Engineer: The target is a type VII secretion system EssD-like domain-containing protein from Eubacteriales: MITGTRYFNVEGMLPFENQVAEYIKRQKSNENRHVLYRVTPIYEGENLLASGVQMEAFSVEDKGEEICFNVYVYNVQPGVVINYATGESSLAQ

The starting binder is a nanobody: EVQLVESGGGLVQAGGSLRLSCVASGITISDNGLAWYRQPPGNERDWVATIYDDETYYADSVKGRFTVSRDNAKNTLYLQMNSLEPEDTATYYCWDAWAKIWGQGTLVTVSS

Backbone model:
């Protein structure tokens, strides 16, 4: 898990994580569903904090019909200015 | 450029064995995006096997008979197929889910 804001974790990534979790939960007792899943942090230059993550997923049994996404989730917090080089933050006001 | 090249297919009698190879270039096989699929004549492509973080996963129809593995140094994915049955007759494909690329396929024919 990379360092990120609450907004990044809860409003950014969680909806996509939930898509995969719900797909697995809905499987019938005679199924064994599999999803390929990759999260890649994206850093600019030598910054200490990732600017965001790329989240990718693919449901193998149906060749991506139910789960097939490749999204960028920005590591931000509304109302907060973040210095990605150092990890410091302040209110935007 | 991303390329996946399958090989090792052929004609084999029921009960026999074959080993398929998928050589990847332009991607790193350890990224956990690779899987084996197969397309029986007149049918859709069906998932066969995947290796993910060195754990292996199989479709129920091949479990116990097929083994997926990889050699990261050669950037190659393998499928060892044992106890082959006529129902295993198909074109076998390597798929990379991240680049969304299929290989050209290799035909396996199992005669009774």
């Amino acid at each position: 898990m990379i360092t990120g804001t609450r907004y990044f974790n809860v409003e950014g990534m969680l909806p996509f994580e939930n898509q995969v979790a719900e797909y697995i939960k809905r499987q019938k007792s005679n199924e064994n569903r599999h999803v390929l899943y990759r999260v890649t942090p994206i850093y600019e230059g030598e910054n200490l904090l990732a600017s965001g993550v790329q989240m990718e997923a693919f449901s193998v049994e149906d060749k991506g019909e139910e789960i097939c996404f490749n999204v960028y989730v920005y590591n931000v917090q509304p109302g907060v200015v973040i210095n990605y080089a150092t990890g410091e933050s302040s209110l935007a006001q | 450029e991303v390329q996946l090249v399958e090989s090792g297919g052929g004609l084999v009698q029921a009960g026999g064995s074959l080993r398929l190879s998928c050589v990847a270039s332009g991607i790193t096989i350890s990224d956990n995006g690779l899987a084996w699929y197969r397309q029986p004549p007149g049918n859709e492509r069906d998932w066969v096997a995947t290796i993910y973080d060195d754990e292996t996963y199989y479709a129920d129809s091949v479990k116990g008979r097929f083994t997926v593995s990889r050699d990261n140094a050669k950037n190659t994915l393998y499928l060892q197929m044992n106890s082959l049955e006529p129902e295993d007759t198909a074109t076998y494909y390597c798929w990379d889910a991240w680049a969304k690329i299929w290989g050209q396929g290799t035909l396996v024919t199992v005669s009774s």

Where do they meet?

Analyst: On target strands carrying Leu36, Tyr37, Arg38, Glu56, Ala57 and Phe58, and loops carrying His34, Val60, Glu61 and Lys63. The nanobody's CDR loops mostly cover the strands, while its framework meets the target's loops. Numbering is sequential along each chain, not by an antibody scheme. Every structure and effect on binding here is a computational prediction, not a measurement.

Engineer: Binder Trp98, in CDR3, rests against target Leu36, Tyr37, Arg38, Glu56 and Ala57. Does Trp98→Ile reduce predicted binding?

Analyst: Yes, it reduces it sharply, and no reliable pose emerges. Isoleucine probably cannot cover the surface that the broad, flat ring spans.

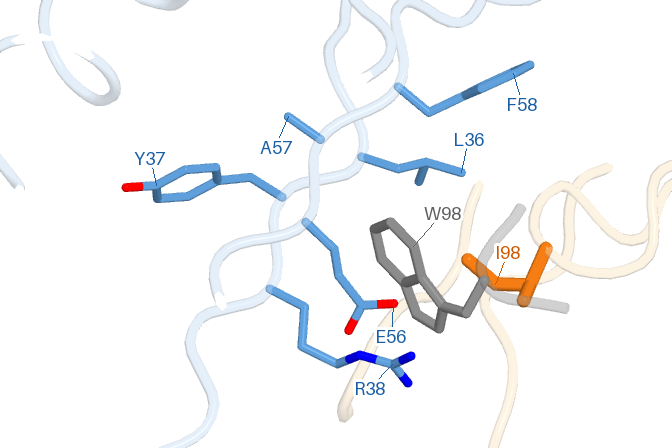
Trp98→Ile, with the old side chain gray, the new one orange, and target residues including Leu36, Arg38 and Glu56 blue. Only one of the repeated predictions is pictured each time, with dashes for its possible hydrogen bonds; a bond that most other predictions lack is treated as absent in the text.

Engineer: At the same spot, is Trp98→Val predicted to give the better binder?

Analyst: No, it is predicted far worse, again without a dependable placement. Valine is smaller still, which suggests that hydrophobic character alone is not enough here.

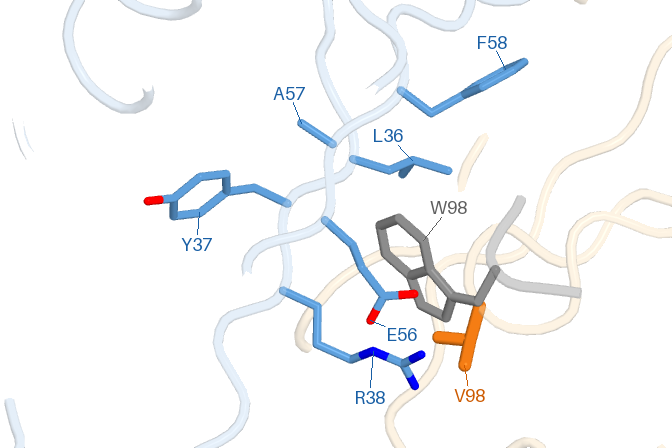
Trp98→Val, laid onto the earlier pose, beside target Leu36, Arg38 and Glu56.

Engineer: Binder Leu34 in CDR1 has no consistent target contact, and Lys100 in CDR3 grazes target Cys68. Is predicted binding stronger or weaker with Leu34→Met + Lys100→Ile?

Analyst: Much weaker, with no trustworthy pose. Those sparse contacts don't explain the loss, and neither replacement can be blamed alone.

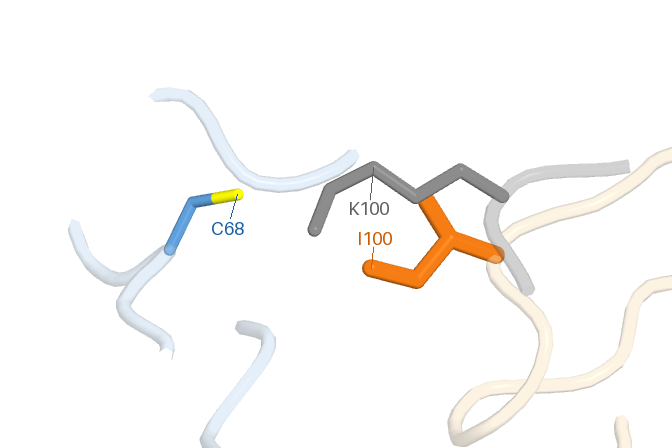
Lys100→Ile, laid onto the earlier pose, beside target Cys68.

Engineer: Binder Tyr52 in CDR2 touches target Leu36 and hydrogen-bonds to the backbone of target Tyr37, both of which Trp98 also contacts. Does Tyr52→Gln + Trp98→Phe sacrifice predicted binding strength?

Analyst: No, predicted strength improves, and this design becomes the current lead. Gln52 keeps both of tyrosine's interactions, and Phe98 keeps all of tryptophan's partners except target Ala57. Smaller side chains may do the same jobs with an easier fit, but the credit belongs to the pair.

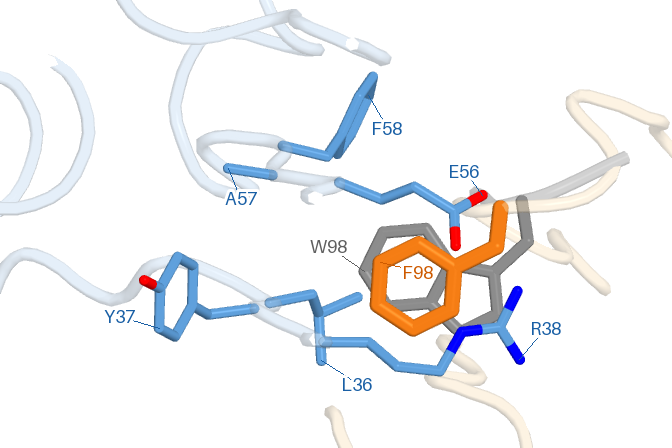
Trp98→Phe among target Leu36, Tyr37, Arg38 and Glu56.

Engineer: Binder Phe98 now lies against target Leu36, Tyr37, Arg38 and Glu56. Is Phe98→Gln expected to reduce binding?

Analyst: Yes, greatly, and the binder has no convincing placement. A flexible, polar amide is probably a poor substitute for a ring lying across these residues.

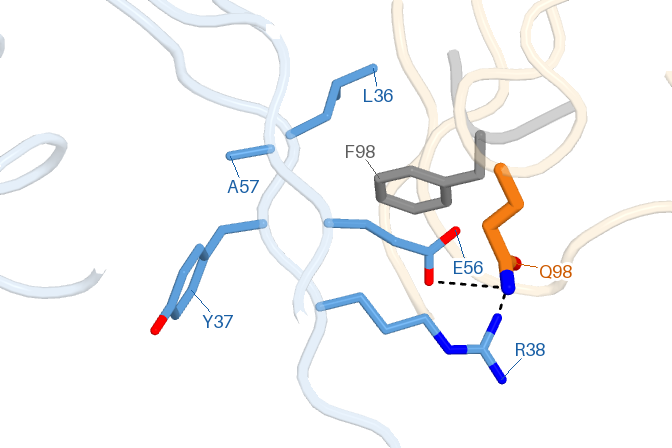
Phe98→Gln beside target Leu36, Tyr37, Arg38 and Glu56.

Engineer: Does replacing that same ring by Phe98→Asp give a better predicted binder?

Analyst: No, a far worse one, with no reliable pose. Aspartate could in principle pair with target Arg38, but it removes the ring and may put negative charge near target Glu56.

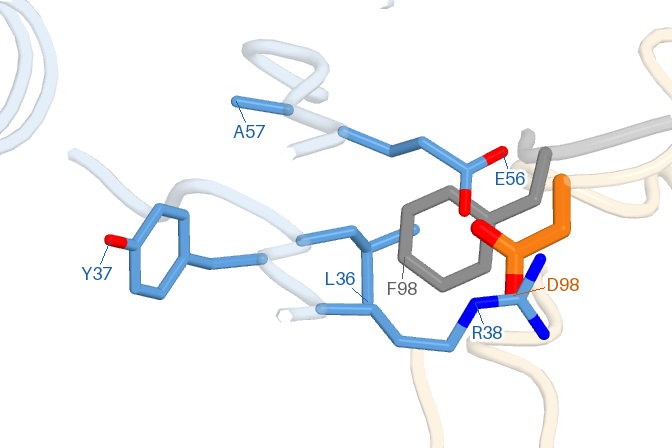
Phe98→Asp, laid onto the earlier pose, near target Leu36, Arg38 and Glu56.

Engineer: Binder Asn32 in CDR1 hydrogen-bonds to target Arg38. Which word fits the modelled binding of Asn32→Trp, stronger or weaker?

Analyst: Weaker, by a wide margin. Trp32 trades the hydrogen bond for packing against target Leu36, Arg38 and Glu56, while Phe98 loses target Leu36, Tyr37 and Arg38. The two rings seem to compete for one patch, and added framework contacts with target Val60 and Lys63 don't compensate.

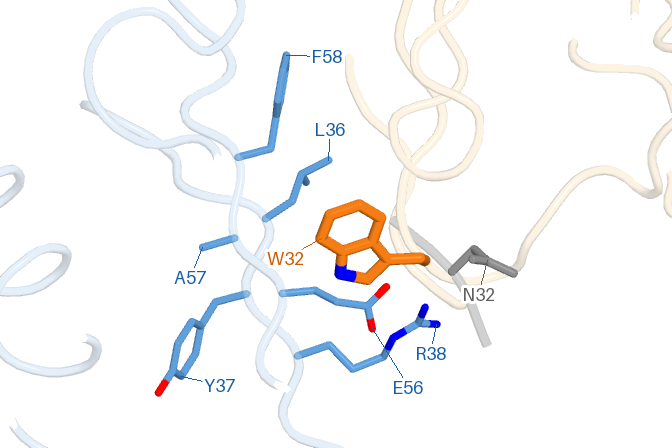
Asn32→Trp near target Leu36, Arg38 and Glu56.

Engineer: Binder Gln52 touches target Leu36 and bonds to the backbone of target Tyr37. Does Gln52→Asn cost predicted strength?

Analyst: Yes, it does. Asn52 still touches Leu36 but loses the hydrogen bond, probably because its side chain is one carbon shorter.

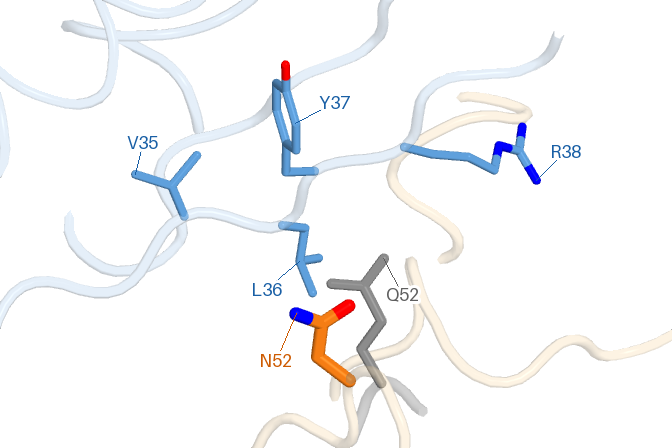
Gln52→Asn beside target Leu36 and Tyr37.

Engineer: Binder Thr50 in CDR2 sits against target Leu36. Does Thr50→Val reduce computed binding?

Analyst: No, it holds about level. Valine keeps Leu36 and adds target Val60, so threonine's hydroxyl appears dispensable. The extra contact brings no clear gain, and the current lead keeps Thr50.

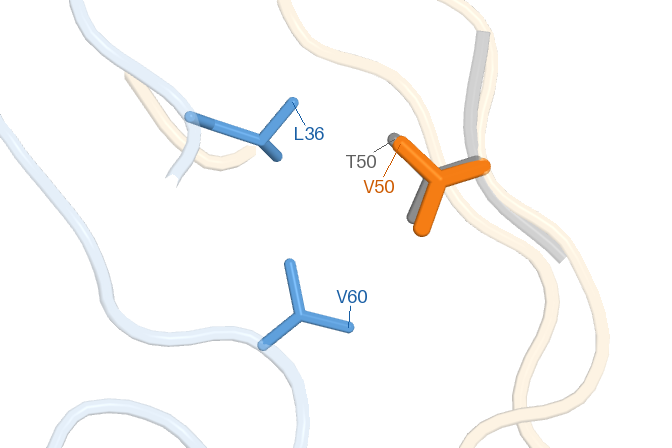
Thr50→Val with target Leu36 and Val60.

Engineer: Binder Trp95 in CDR3 leans on target Phe58. Is the Trp95→Phe design predicted to be the better binder?

Analyst: Yes, predicted better, and it becomes the current lead. Phe95 keeps the contact, and binder Lys100 now reaches target Phe58 as well. The smaller ring may let CDR3 settle more closely there.

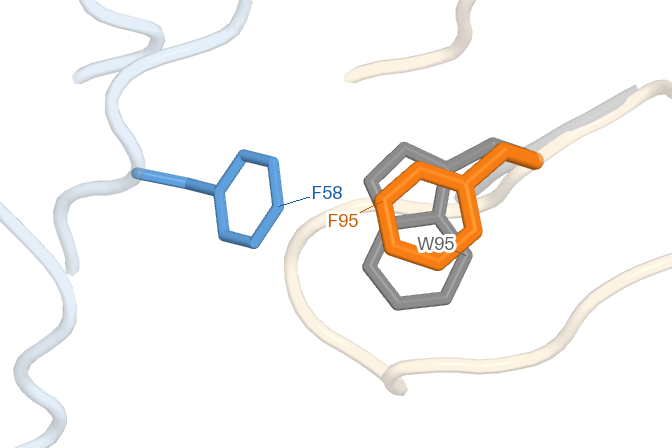
Trp95→Phe beside target Phe58.

Engineer: Binder Asp31 in CDR1 forms a salt bridge with target Arg38 in the starting design, but a backbone hydrogen bond in the current lead. Is Asp31→Thr predicted stronger or weaker?

Analyst: Neither; about equal, so Asp31 stays. The backbone bond persists, and Phe98 picks up target Ala57. The negative charge seems unnecessary here.

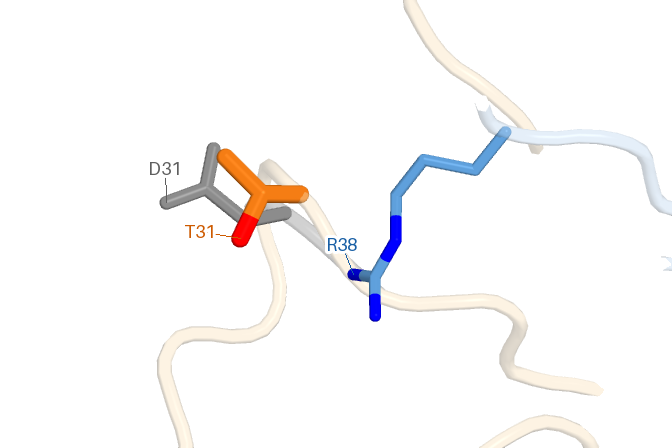
Asp31→Thr beside target Arg38.

Engineer: Binder Gly33 in CDR1 only brushes target Leu36. Does Gly33→Leu sacrifice modelled binding strength?

Analyst: Yes, a great deal. Leu33 presses against target Leu36, but binder Gln52 and Phe98 both lose that residue, and Asn32 loses its bond to target Arg38. Phe98 gains target Ala57 and Phe58, suggesting that the added bulk pushes its neighbors out of place.

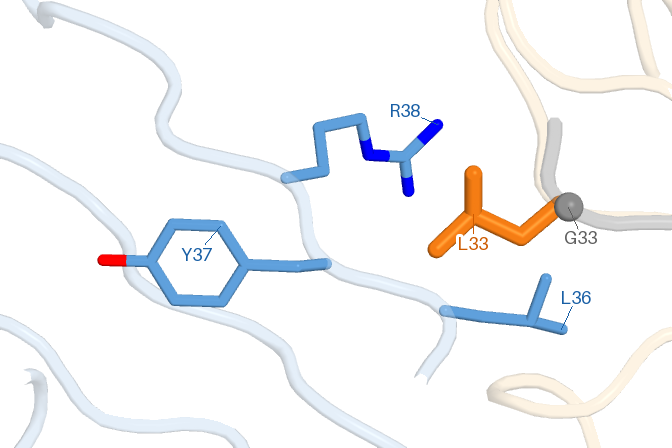
Gly33→Leu near target Leu36, Tyr37 and Arg38.

Engineer: Binder Tyr57 in CDR2 contacts target His34. Does Tyr57→Asn reduce predicted binding?

Analyst: No, it increases it, making this the current lead. Asn57 still meets His34. Elsewhere, binder Thr50 gains target Val60, Ala97 gains target Leu36, and Lys100 gains target Cys68. A smaller residue here may let the whole face seat better.

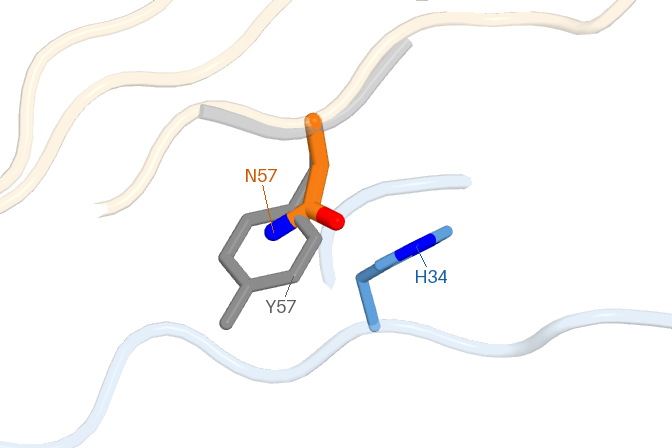
Tyr57→Asn beside target His34.

Engineer: Binder Ala97 in CDR3 touches target Leu36 and Phe58, while Gln52 holds target Leu36 and the Tyr37 backbone. Is Gln52→Tyr + Ala97→Leu predicted to bind better?

Analyst: No, far worse. Both positions keep their packing partners, but Tyr52 lacks the hydrogen bond, Thr50 loses target Val60, and Phe98 loses target Tyr37. Crowding around target Leu36 is plausible, though the two replacements' effects can't be separated.

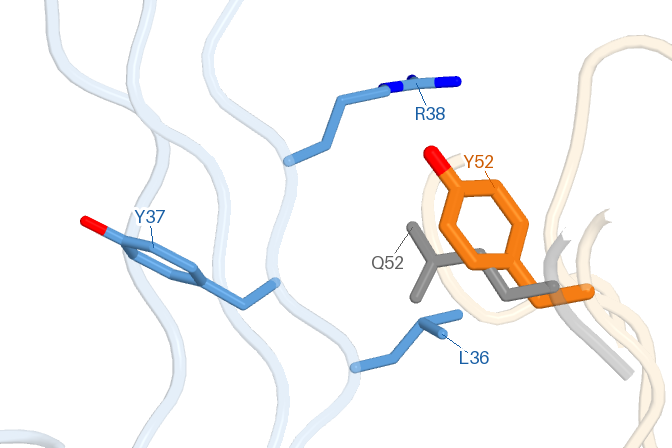
Gln52→Tyr near target Leu36, Tyr37 and Arg38.

Engineer: Binder Asn32 bonds to target Arg38, and Thr50 touches target Leu36 and Val60. Is expected binding stronger or weaker with Asn32→Asp + Thr50→Phe?

Analyst: Neither; about equal, and the pair is not kept. Asp32 forms a salt bridge with Arg38 and Phe50 adds target His34, while binder Trp102 loses target Lys63. Gains and losses may cancel.

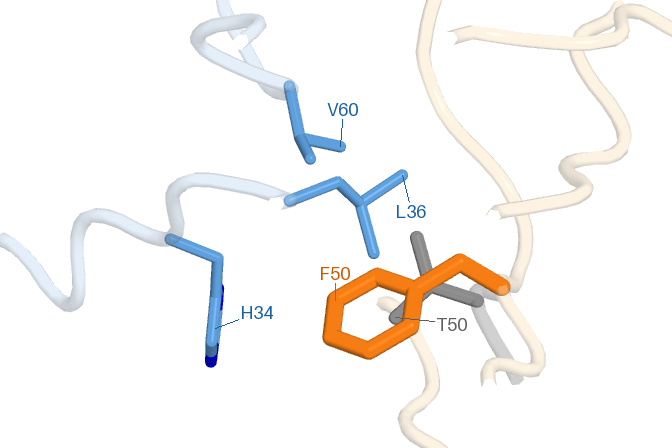
Thr50→Phe among target His34, Leu36 and Val60.

Engineer: Binder Asp31 still has its backbone bond to target Arg38. Does Asp31→Gly sacrifice predicted strength?

Analyst: No, predicted strength is preserved, and the current lead is unchanged. The bond survives, although Ala97 loses target Leu36. As with threonine, this fits an interaction that needs no particular side chain.

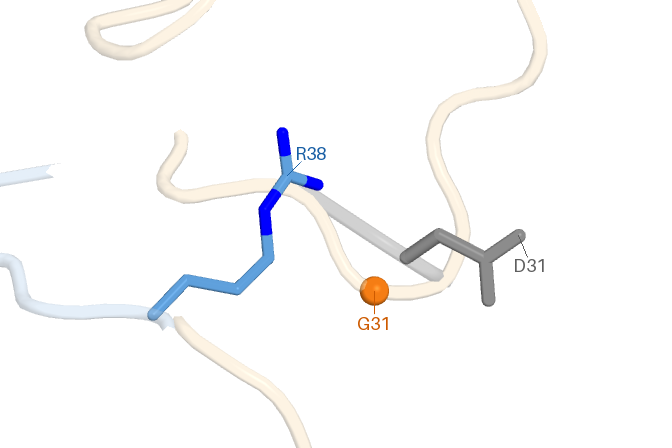
Asp31→Gly beside target Arg38.

Engineer: Binder Asn57 meets target His34, and Phe98 covers target Leu36, Tyr37, Arg38 and Glu56. Does Asn57→Tyr + Phe98→Trp reduce computed binding?

Analyst: Yes, it reduces it. Those contacts remain and Trp98 adds target Ala57, but the contacts that binder Thr50, Ala97 and Lys100 gained alongside Asn57 disappear. That fits tyrosine hindering close seating, though Trp98 may contribute.

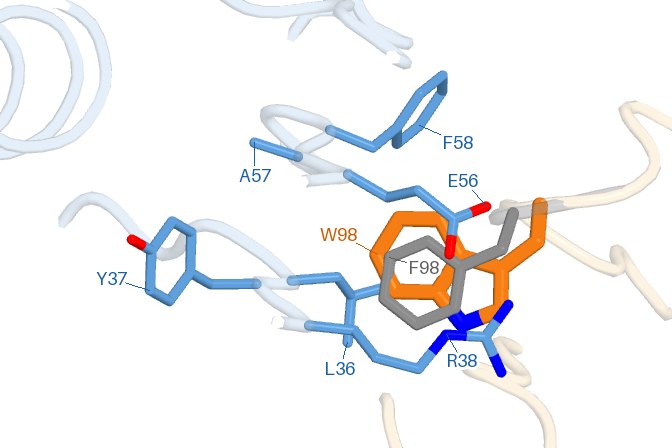
Phe98→Trp near target Leu36, Arg38, Glu56 and Ala57.

Engineer: Binder Gln52 and Phe98 both engage target Leu36 and Tyr37. Is Gln52→Tyr + Phe98→Trp predicted to make the better binder?

Analyst: No, predicted worse. Tyr52 touches target Arg38 instead, giving up Leu36 and the backbone bond. Trp98 adds target Ala57, but Ala97 loses target Leu36. The bulkier pair again seems to fit less well than glutamine with phenylalanine.

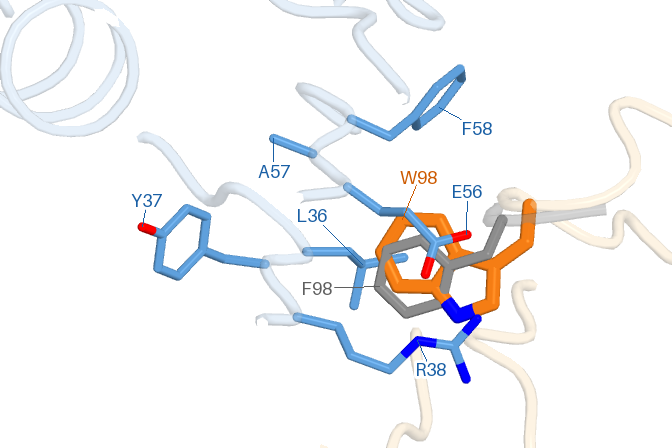
Phe98→Trp beside target Leu36, Tyr37, Arg38 and Ala57.

Engineer: Binder Asp31 has its backbone bond to target Arg38, and Lys100 touches target Cys68. Is Asp31→Tyr + Lys100→Tyr predicted stronger or weaker?

Analyst: Neither; about equal, so the current lead stands. The bond remains and Tyr100 touches target Phe58 as well as Cys68, while binder Trp102 loses target Lys63. Both positions appear to have room for a ring, without net benefit.

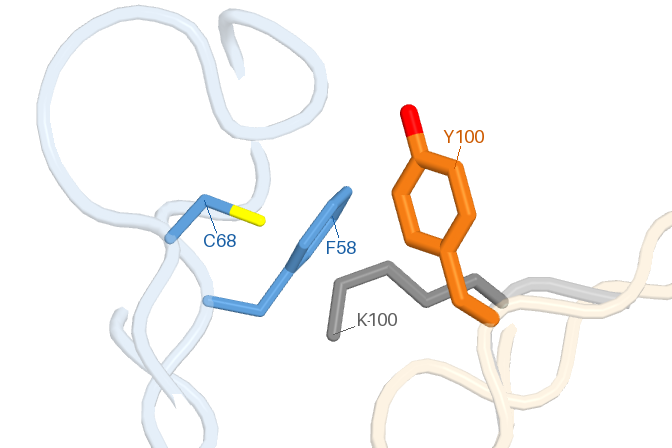
Lys100→Tyr with target Phe58 and Cys68.

Engineer: Which design is best overall?

Analyst: The one carrying Tyr52→Gln + Tyr57→Asn + Trp95→Phe + Trp98→Phe. It is predicted to bind far better than the start, with moderate confidence in the modelled interface. Its sequence is: EVQLVESGGGLVQAGGSLRLSCVASGITISDNGLAWYRQPPGNERDWVATIQDDETNYADSVKGRFTVSRDNAKNTLYLQMNSLEPEDTATYYCFDAFAKIWGQGTLVTVSS

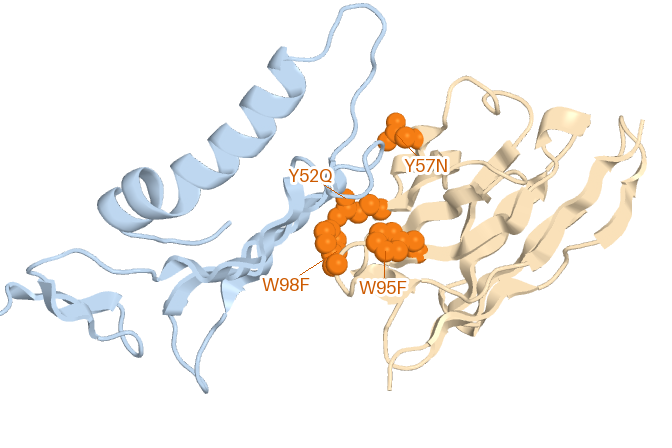
The whole final complex, with the target pale blue, the binder pale orange, and side chains that differ from the start as orange spheres.

Engineer: What does this target want from a binder?

Analyst: The predictions favor an aromatic ring at binder position 98, over target Leu36, Tyr37, Arg38 and Glu56. Phenylalanine or tryptophan supports a pose, whereas isoleucine, valine, glutamine and aspartate do not. They favor pairing Phe98 with Gln52, which is long enough to reach the backbone of target Tyr37. They also prefer Phe95 against target Phe58 and Asn57 against target His34 to the larger starting residues.

The binder's framework residues Tyr37, Arg45, Trp47 and Trp102 hold the target loop from Val60 to Lys63, though no replacement tests them. Binder Asn32 supplies a polar partner for target Arg38. Binder positions 31 and 50 tolerate varied side chains, while the evidence at 100 is mixed and comes only from paired replacements.

The predictions disfavor bulk at binder positions 32 and 33, and possibly 97, where it appears to disturb the residues gathered around target Leu36. Against this surface, they favor moderately sized side chains that leave room for their neighbors to make contact.